Nanobody variants against a Cyclobacterium plasmid stabilization protein

The target was a plasmid stabilization protein from Cyclobacterium.

Target sequence: MKKLQVVWTDESLNDLEIIYDFLAEISRKSAKNVVQSILAKTRQLETFPESGSPHEANISIVGSYRFLVQGNYKIIYSIEGDALYVEAVVDTRQDPASLRF

Starting nanobody, numbered sequentially along the chain: EVQLVESGGGVVQPGRSLRLSCAASGFTFSKYNMHWVRQAPGKGLEWIGNINLYDYTEYNPSLKSLVTISRDDSTNTLYLQMNSLRAEDTAIYYCARPENARGVMSRDIADLAYWGKGTLVTVSS

This is the structural model for those sequences.
Amino acid sequence: MKKLQVVWTDESLNDLEIIYDFLAEISRKSAKNVVQSILAKTRQLETFPESGSPHEANISIVGSYRFLVQGNYKIIYSIEGDALYVEAVVDTRQDPASLRF
Amino acid sequence: EVQLVESGGGVVQPGRSLRLSCAASGFTFSKYNMHWVRQAPGKGLEWIGNINLYDYTEYNPSLKSLVTISRDDSTNTLYLQMNSLRAEDTAIYYCARPENARGVMSRDIADLAYWGKGTLVTVSS
């Protein structure tokens, strides 16, 4: 059985850093817990890459995107060959029109 | 210059616990994922586990119940706690760091760019 490699794009790593920094201003422990839960959630995609729901992007794009939800965050990803790319991590409370996906 | 120095090894009786340390310098420790790897005499490298900059840990499934990885960013120190040690846990224990900051995590030893000298743990009566 072959597991997909989960790869985080530079943009999605930047999203995660912004989430951490925002939450850590209130509580570092809470920020770590939230980010850890997001990371744990993405590991399930190694085995079940299509477990997420289809995602409709805000702009015309080429390709198919899917998402998982963890707490207040939507984890947007795509599958290319043997790799799964985490493309964005967005706060579900944000205005959808301001999102790059 | 990146430096990783392991300590805390030695001879220990079966059933006992041991805590290894890895002192890091020459880089911003708090921004890097860190790993523990071991090599038993005459054997290949065995990945033990990792811990990222958010304290999320992952372990080799065969060792998960026996080990705990932690880090202290205020002292630039990585730790490996080992419990209920057995003779087969005799090995050189290495701490290691990937080439790039910001990566979420890899479980592949081939991605590790900087290694300590290792510390020998001998589990013997």

All structures and binding effects described here came from computation, and none was measured.

1. Tyr56Gln, in the binder's CDR2 loop, was expected to reduce affinity sharply relative to the starting design, which served as the baseline. Tyr56 had rested against Gln36, Leu39 and Ala40 on a target helix, whereas the mutant could not be placed on the target with confidence. A flexible, polar glutamine probably made a poor cover for this partly nonpolar patch.

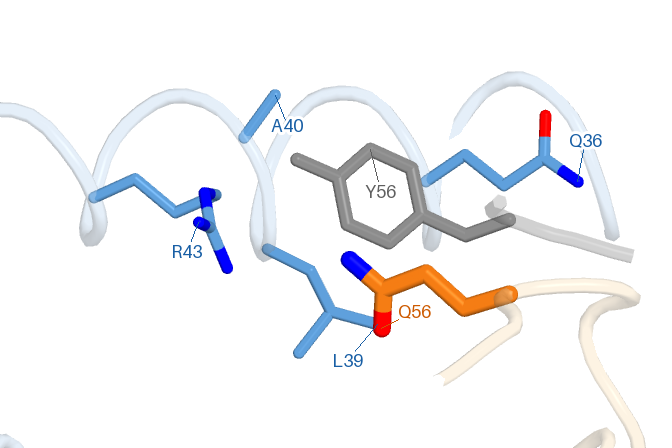
Tyr56Gln, with the old side chain in gray, the new one in orange, and target residues Gln36, Leu39, Ala40 and Arg43 in blue. Each close-up shows one of several predicted models, with close polar atoms joined by dashes; the text follows the consensus of the predictions, so the two can differ.

2. Tyr56His left the nanobody far less likely to bind, by the model. No reliable complex emerged to show its contacts. Histidine kept an aromatic ring, but one perhaps too small and polar to replace tyrosine against the target's Leu39 and Ala40.

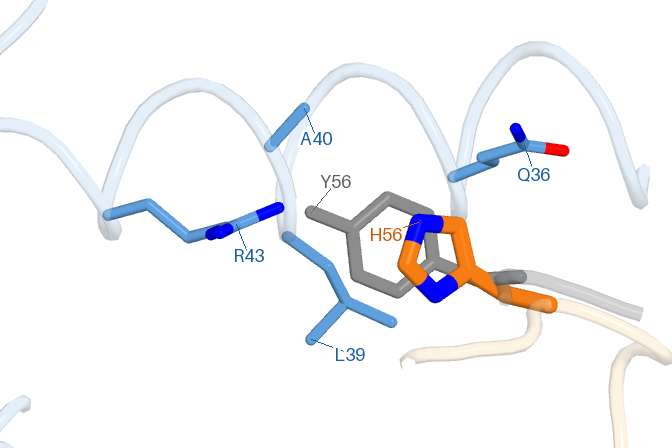
Tyr56His beside target residues Gln36, Leu39, Ala40 and Arg43.

3. In CDR3, Arg102Tyr was expected to reduce affinity greatly. The arginine had hydrogen-bonded to the backbone of the target's Asp10 and lain against Leu13, while the mutant's placement was uncertain. A rigid ring may have been unable to mimic arginine's long, flexible stem and hydrogen-bonding tip.

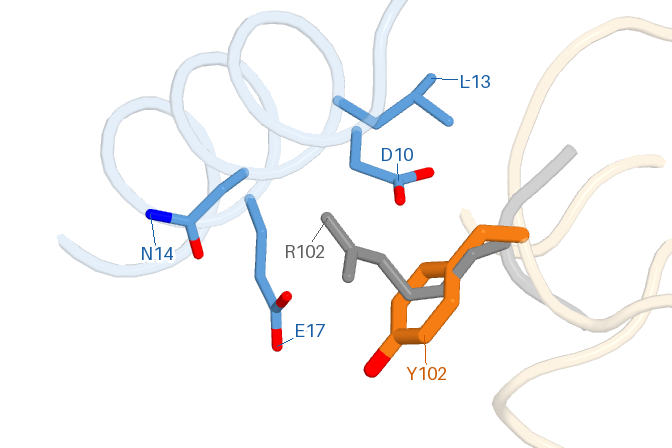
Arg102Tyr with target residues Asp10, Leu13, Asn14 and Glu17.

4. The CDR2 mutant Tyr54Ile was much less likely to bind, by the model. Tyr54 had nestled against the target's Tyr20 and Val35 and made a backbone hydrogen bond to Gln36. Isoleucine gave no dependable bound structure, suggesting that hydrophobicity alone could not replace the broad ring.

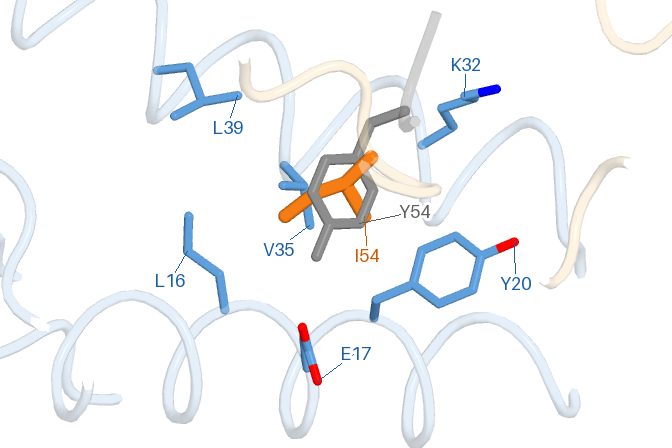
Tyr54Ile among target residues including Tyr20, Lys32 and Val35.

5. Tyr56Phe left expected affinity about the same, and the baseline kept its tyrosine. Phenylalanine covered the target's Gln36, Leu39 and Ala40 just as tyrosine had. Since the two differ only by a hydroxyl, the six-membered ring appeared to be the part that mattered.

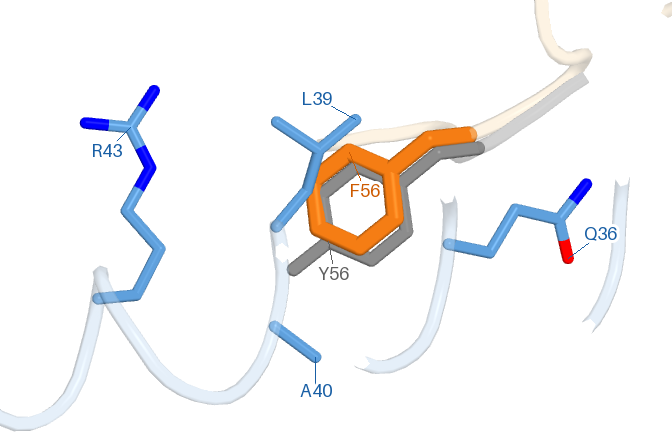
Tyr56Phe beside target residues Gln36, Leu39, Ala40 and Arg43.

6. With Tyr54Gln, the model rated binding far less likely. The mutant had no trustworthy position on the target. Glutamine's polar amide presumably offered the target's Tyr20 and Val35 too little of the flat, nonpolar surface that tyrosine had supplied.

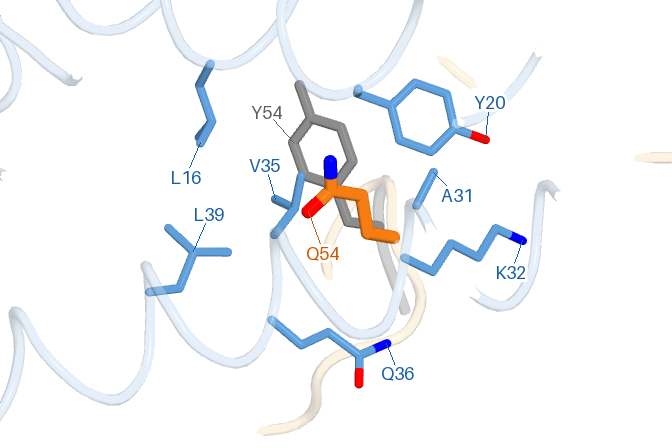
Tyr54Gln laid onto the baseline's pose, with target residues including Tyr20, Val35 and Gln36.

7. Arg102His was expected to reduce affinity, though less severely than tyrosine at this position. The hydrogen bond to the target's Asp10 backbone disappeared, and histidine only grazed Leu13. Both rings tried here thus fell short, consistent with a need for arginine's reach, flexibility or charge.

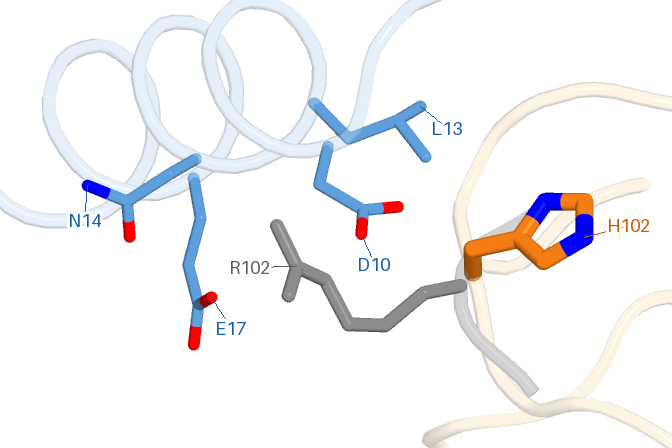
Arg102His with target residues Asp10, Leu13, Asn14 and Glu17.

8. Tyr54Asn made binding much less likely, by the model. Its bound arrangement was too uncertain to interpret. Shorter than glutamine and similarly polar, asparagine probably could not fill the space that tyrosine had occupied against the target's Tyr20 and Val35.

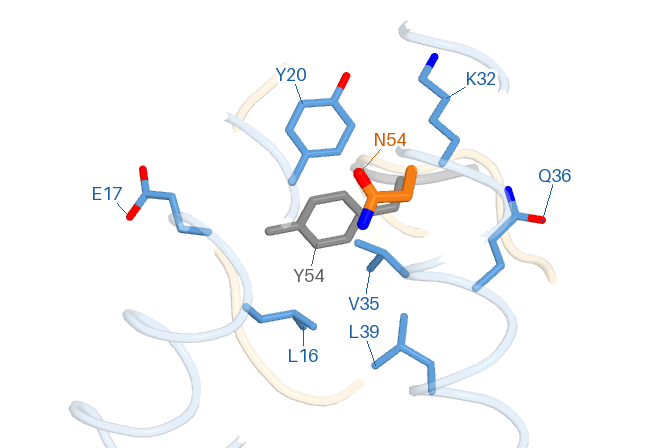
Tyr54Asn laid onto the baseline's pose, with target residues including Tyr20, Val35 and Gln36.

9. For Tyr56Ser, a large reduction in affinity was expected. No convincing complex formed in the prediction, and serine was probably far too small to span the target's Gln36, Leu39 and Ala40. Of the replacements at this position, only phenylalanine had held level, pointing to a large, mostly nonpolar ring.

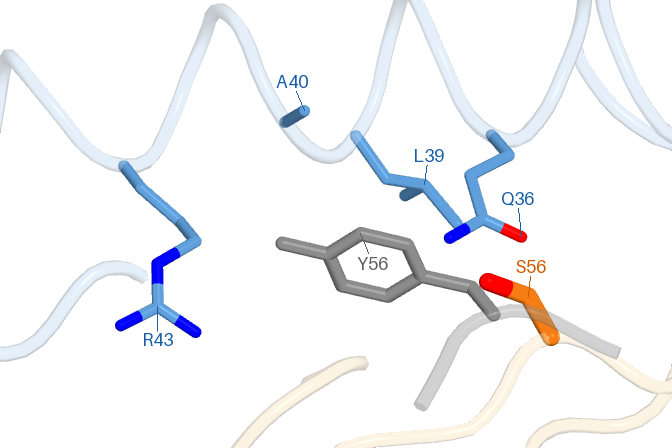
Tyr56Ser beside target residues Gln36, Leu39, Ala40 and Arg43.

10. Thr57Ile, in CDR2, was expected to enhance affinity, and this mutant became the baseline. Neither threonine nor isoleucine made lasting contact with the target. Over in CDR3, however, the binder's Met105 now settled against the target's Trp8 and Arg43. The benefit may have come from a shift in how the loops sat, but the contacts did not show how.

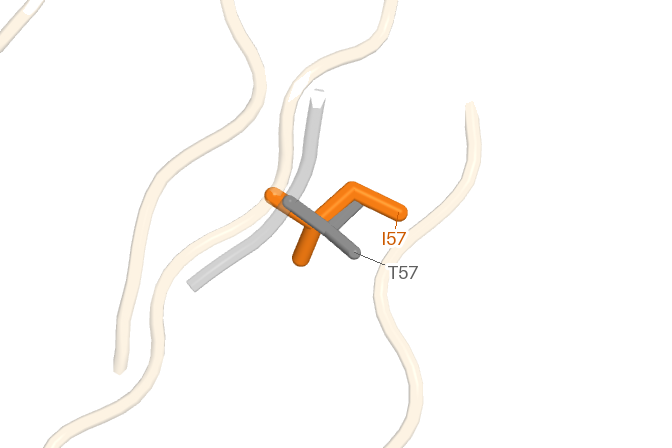
Thr57Ile, with no target residue near enough to be drawn.

11. Asn52Arg, also in CDR2, was far less likely to bind than the new baseline, by the model. Asparagine had only brushed the target's Leu39, whereas arginine brought a positive charge close to its Arg43. CDR3 rearranged too: Val104 left the target's Trp8, Leu13 and Leu39 for Gln5, while Gly103 and Met105 formed backbone-to-backbone hydrogen bonds with the target's Trp8 and Val6, respectively. Repulsion and lost nonpolar packing plausibly outweighed these new bonds.

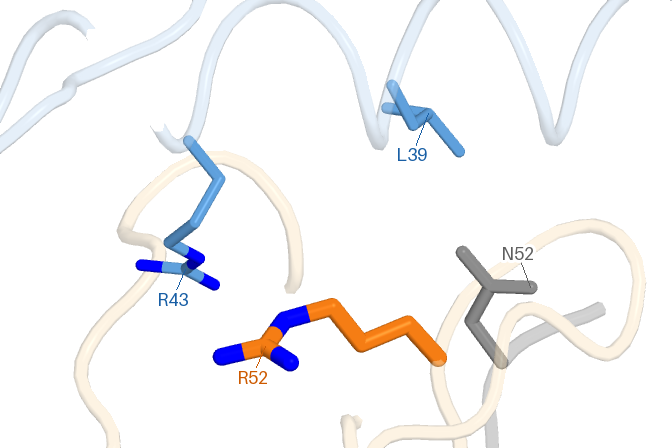
Asn52Arg with target residues Leu39 and Arg43.

12. The CDR2 substitution Glu58Val was expected to reduce affinity steeply. Glutamate had formed a salt bridge with the target's Arg43, which the short, uncharged valine hardly reached. The binder's Tyr56 gained contact with Arg43, but its Arg107 stopped packing there and its Met105 lost the target's Trp8. The missing charge pair was the likeliest cause.

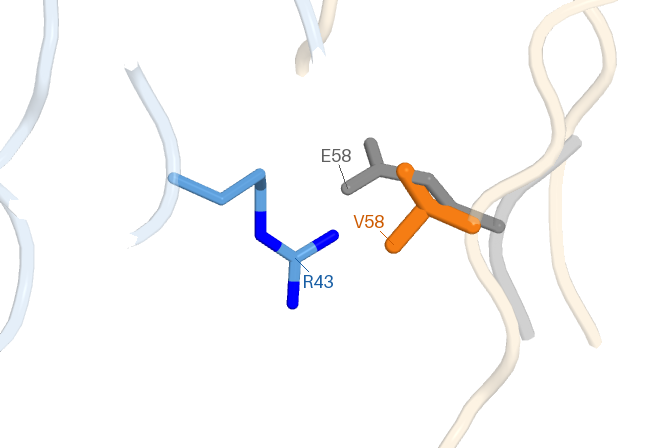
Glu58Val with the target's Arg43.

13. Tyr54Leu was much less likely to bind, according to the model. Like the other mutants at this position, it could not be positioned reliably. With both aliphatic and amide side chains faring poorly, the surface at the target's Tyr20 and Val35 seemed to prefer a large aromatic group, although no other ring was tried.

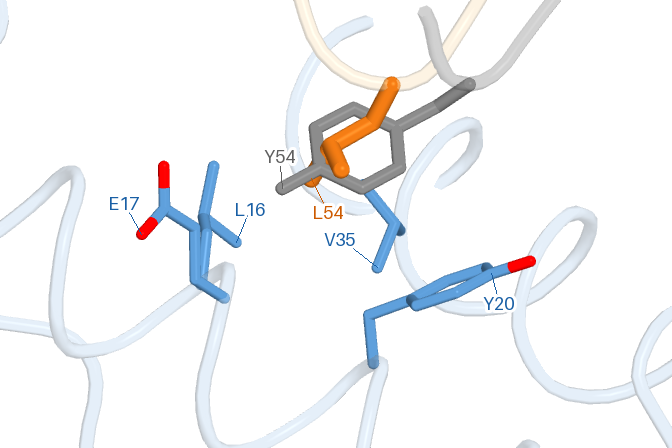
Tyr54Leu among target residues Leu16, Glu17, Tyr20 and Val35.

14. Val104Ile, in CDR3, made binding more likely, by the model, and joined Thr57Ile in the baseline. Valine had touched the target's Trp8, Leu13 and Leu39, and isoleucine kept Trp8 and Leu13 while giving up Leu39. The slightly larger side chain may have fitted that hydrophobic patch more snugly, though the contacts alone did not explain the gain.

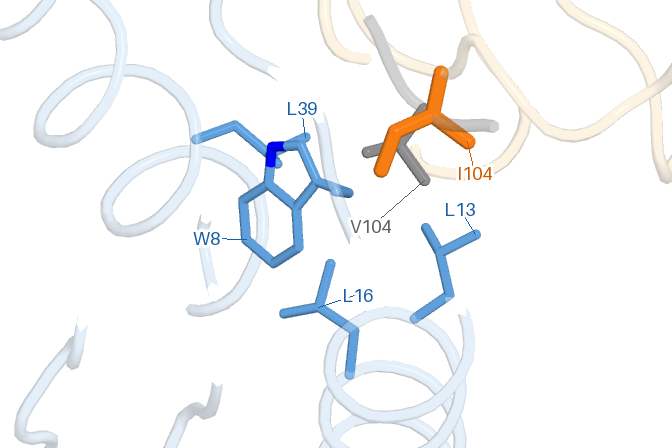
Val104Ile among target residues Trp8, Leu13, Leu16 and Leu39.

15. Tyr56Phe, made this time on the updated baseline, was about as likely to bind as its parent, by the model, and was not kept. The ring again lay across the target's Gln36, Leu39 and Ala40. The hydroxyl looked dispensable in both backgrounds.

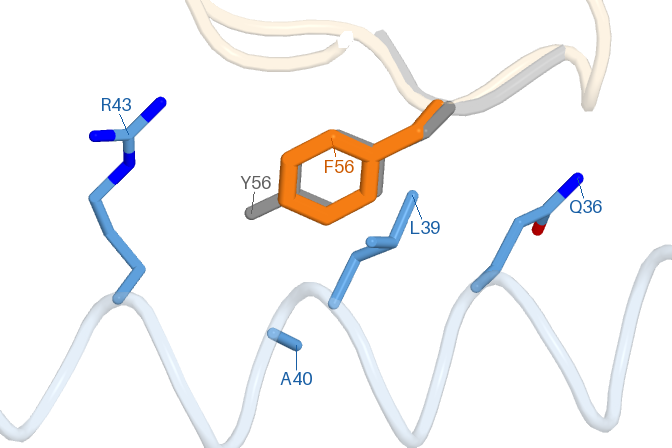
Tyr56Phe with target residues Gln36, Leu39, Ala40 and Arg43.

16. Asp55Asn, in CDR2, was expected to reduce affinity drastically. Aspartate had leaned on the target's Lys32, formed a salt bridge with it, and made a backbone hydrogen bond to Gln36. The mutant yielded no credible complex. Because asparagine is nearly the same size but neutral, the negative charge was probably the crucial loss.

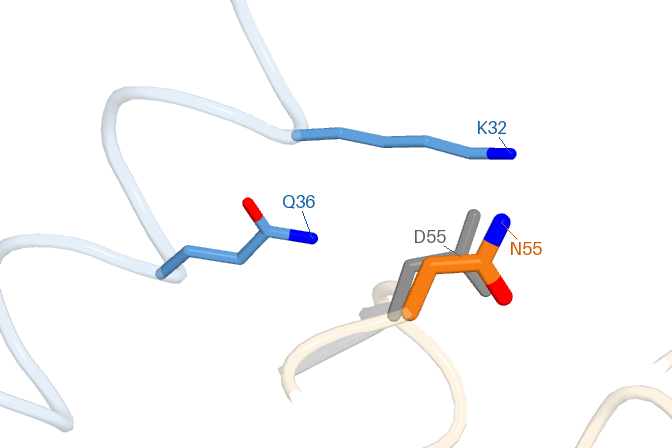
Asp55Asn with target residues Lys32 and Gln36.

17. After Asp55Leu, the nanobody was far less likely to bind, by the model. Its position on the target was unresolved. Leucine could in principle lie along the carbon chain of the target's Lys32 but could not pair with its charge, which supported the same reading as asparagine.

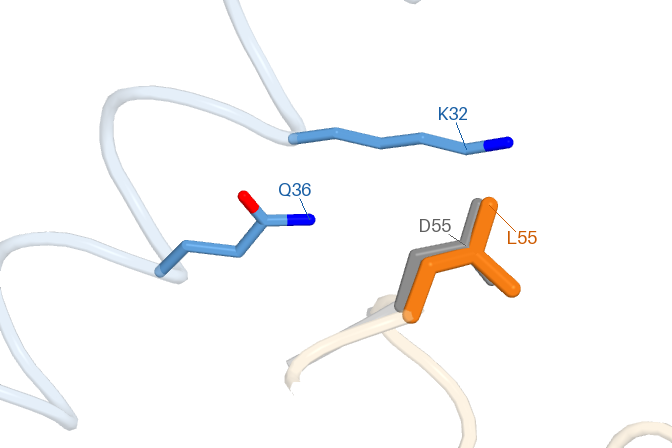
Asp55Leu with target residues Lys32 and Gln36.

18. Gly103Asp, in CDR3, was expected to enhance affinity and was carried into the baseline. Neither residue touched the target consistently. The neighboring Arg102, however, regained a hydrogen bond to the target's Asp10 backbone that had lapsed since the start and added another to Asn14, while the binder's Met105 lost contact with Trp8. Replacing a flexible glycine may have steadied the loop in a shape that suited Arg102.

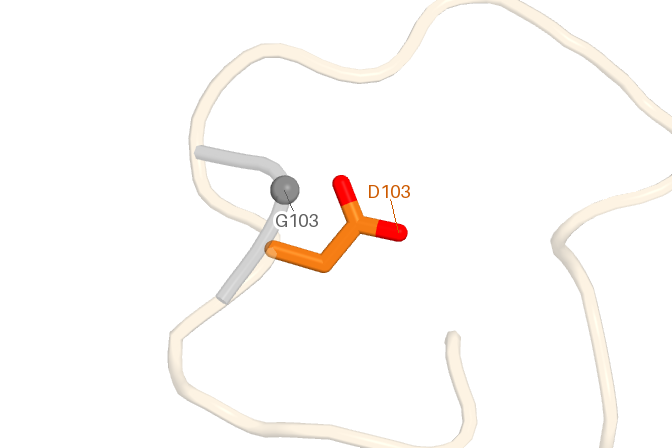
Gly103Asp, with no target residue near enough to be drawn.

19. Glu58Tyr was expected to reduce affinity greatly, so the baseline stood. Tyrosine lay against the target's Arg43 but could not keep glutamate's salt bridge. The binder's Met105 also lost its packing and backbone hydrogen bond with Arg43, and its Asp55 lost the backbone hydrogen bond to Gln36. Neither a small nor a large neutral residue seemed able to stand in for the acid.

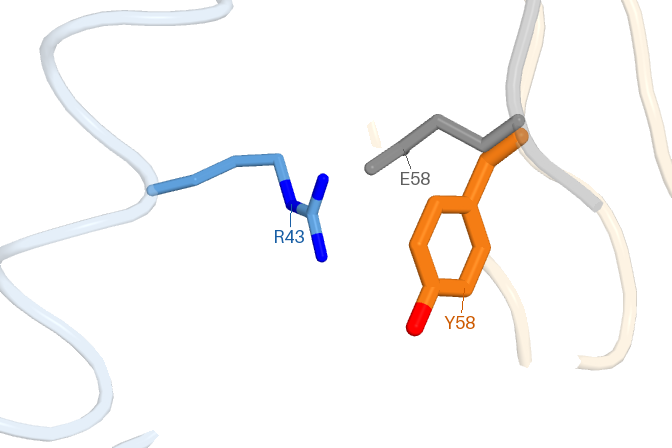
Glu58Tyr with the target's Arg43.

The best design combined Thr57Ile, Gly103Asp and Val104Ile. By the model, it was far more likely to bind than the starting nanobody, and its interface was predicted with confidence.

Final nanobody: EVQLVESGGGVVQPGRSLRLSCAASGFTFSKYNMHWVRQAPGKGLEWIGNINLYDYIEYNPSLKSLVTISRDDSTNTLYLQMNSLRAEDTAIYYCARPENARDIMSRDIADLAYWGKGTLVTVSS

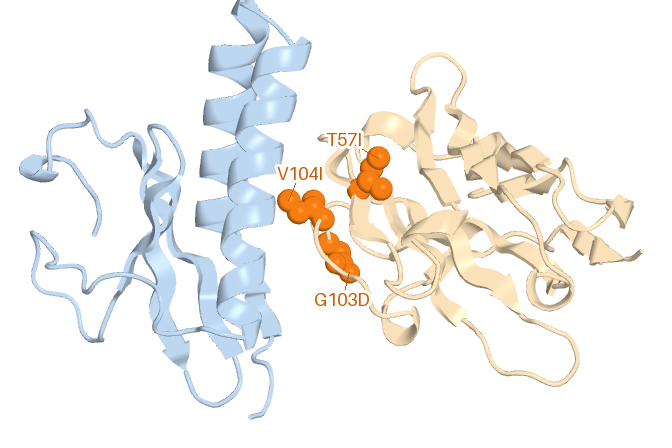
The whole final complex, with the target in pale blue, the binder in pale orange, and side chains that differ from the start as orange spheres.

On this mostly helical site, the predictions favored a CDR2 that combined aromatic rings with acids. Position 54 did best as tyrosine against the target's Tyr20 and Val35, and position 56 accepted tyrosine or phenylalanine over Gln36, Leu39 and Ala40. The binder's Asp55 and Glu58 supplied negative partners for the target's Lys32 and Arg43.

In CDR3, they favored arginine at 102, which ended up hydrogen-bonded to the target's Asp10 and Asn14, salt-bridged to Asp10 and resting on Leu13. Isoleucine was preferred at 104, where its remaining partner was Leu13. The binder's Met105 met Leu39 and Arg43, and its Arg107 paired with Glu46 despite lying near the positive Arg43, though neither position was varied. Ile57 and Asp103 appeared to help indirectly, without steady target contacts of their own.

The predictions argued against smaller polar or aliphatic side chains at binder position 54, smaller polar ones at 56, neutral residues at 55 or 58, rings in place of Arg102, and an arginine at 52 beside the target's Arg43.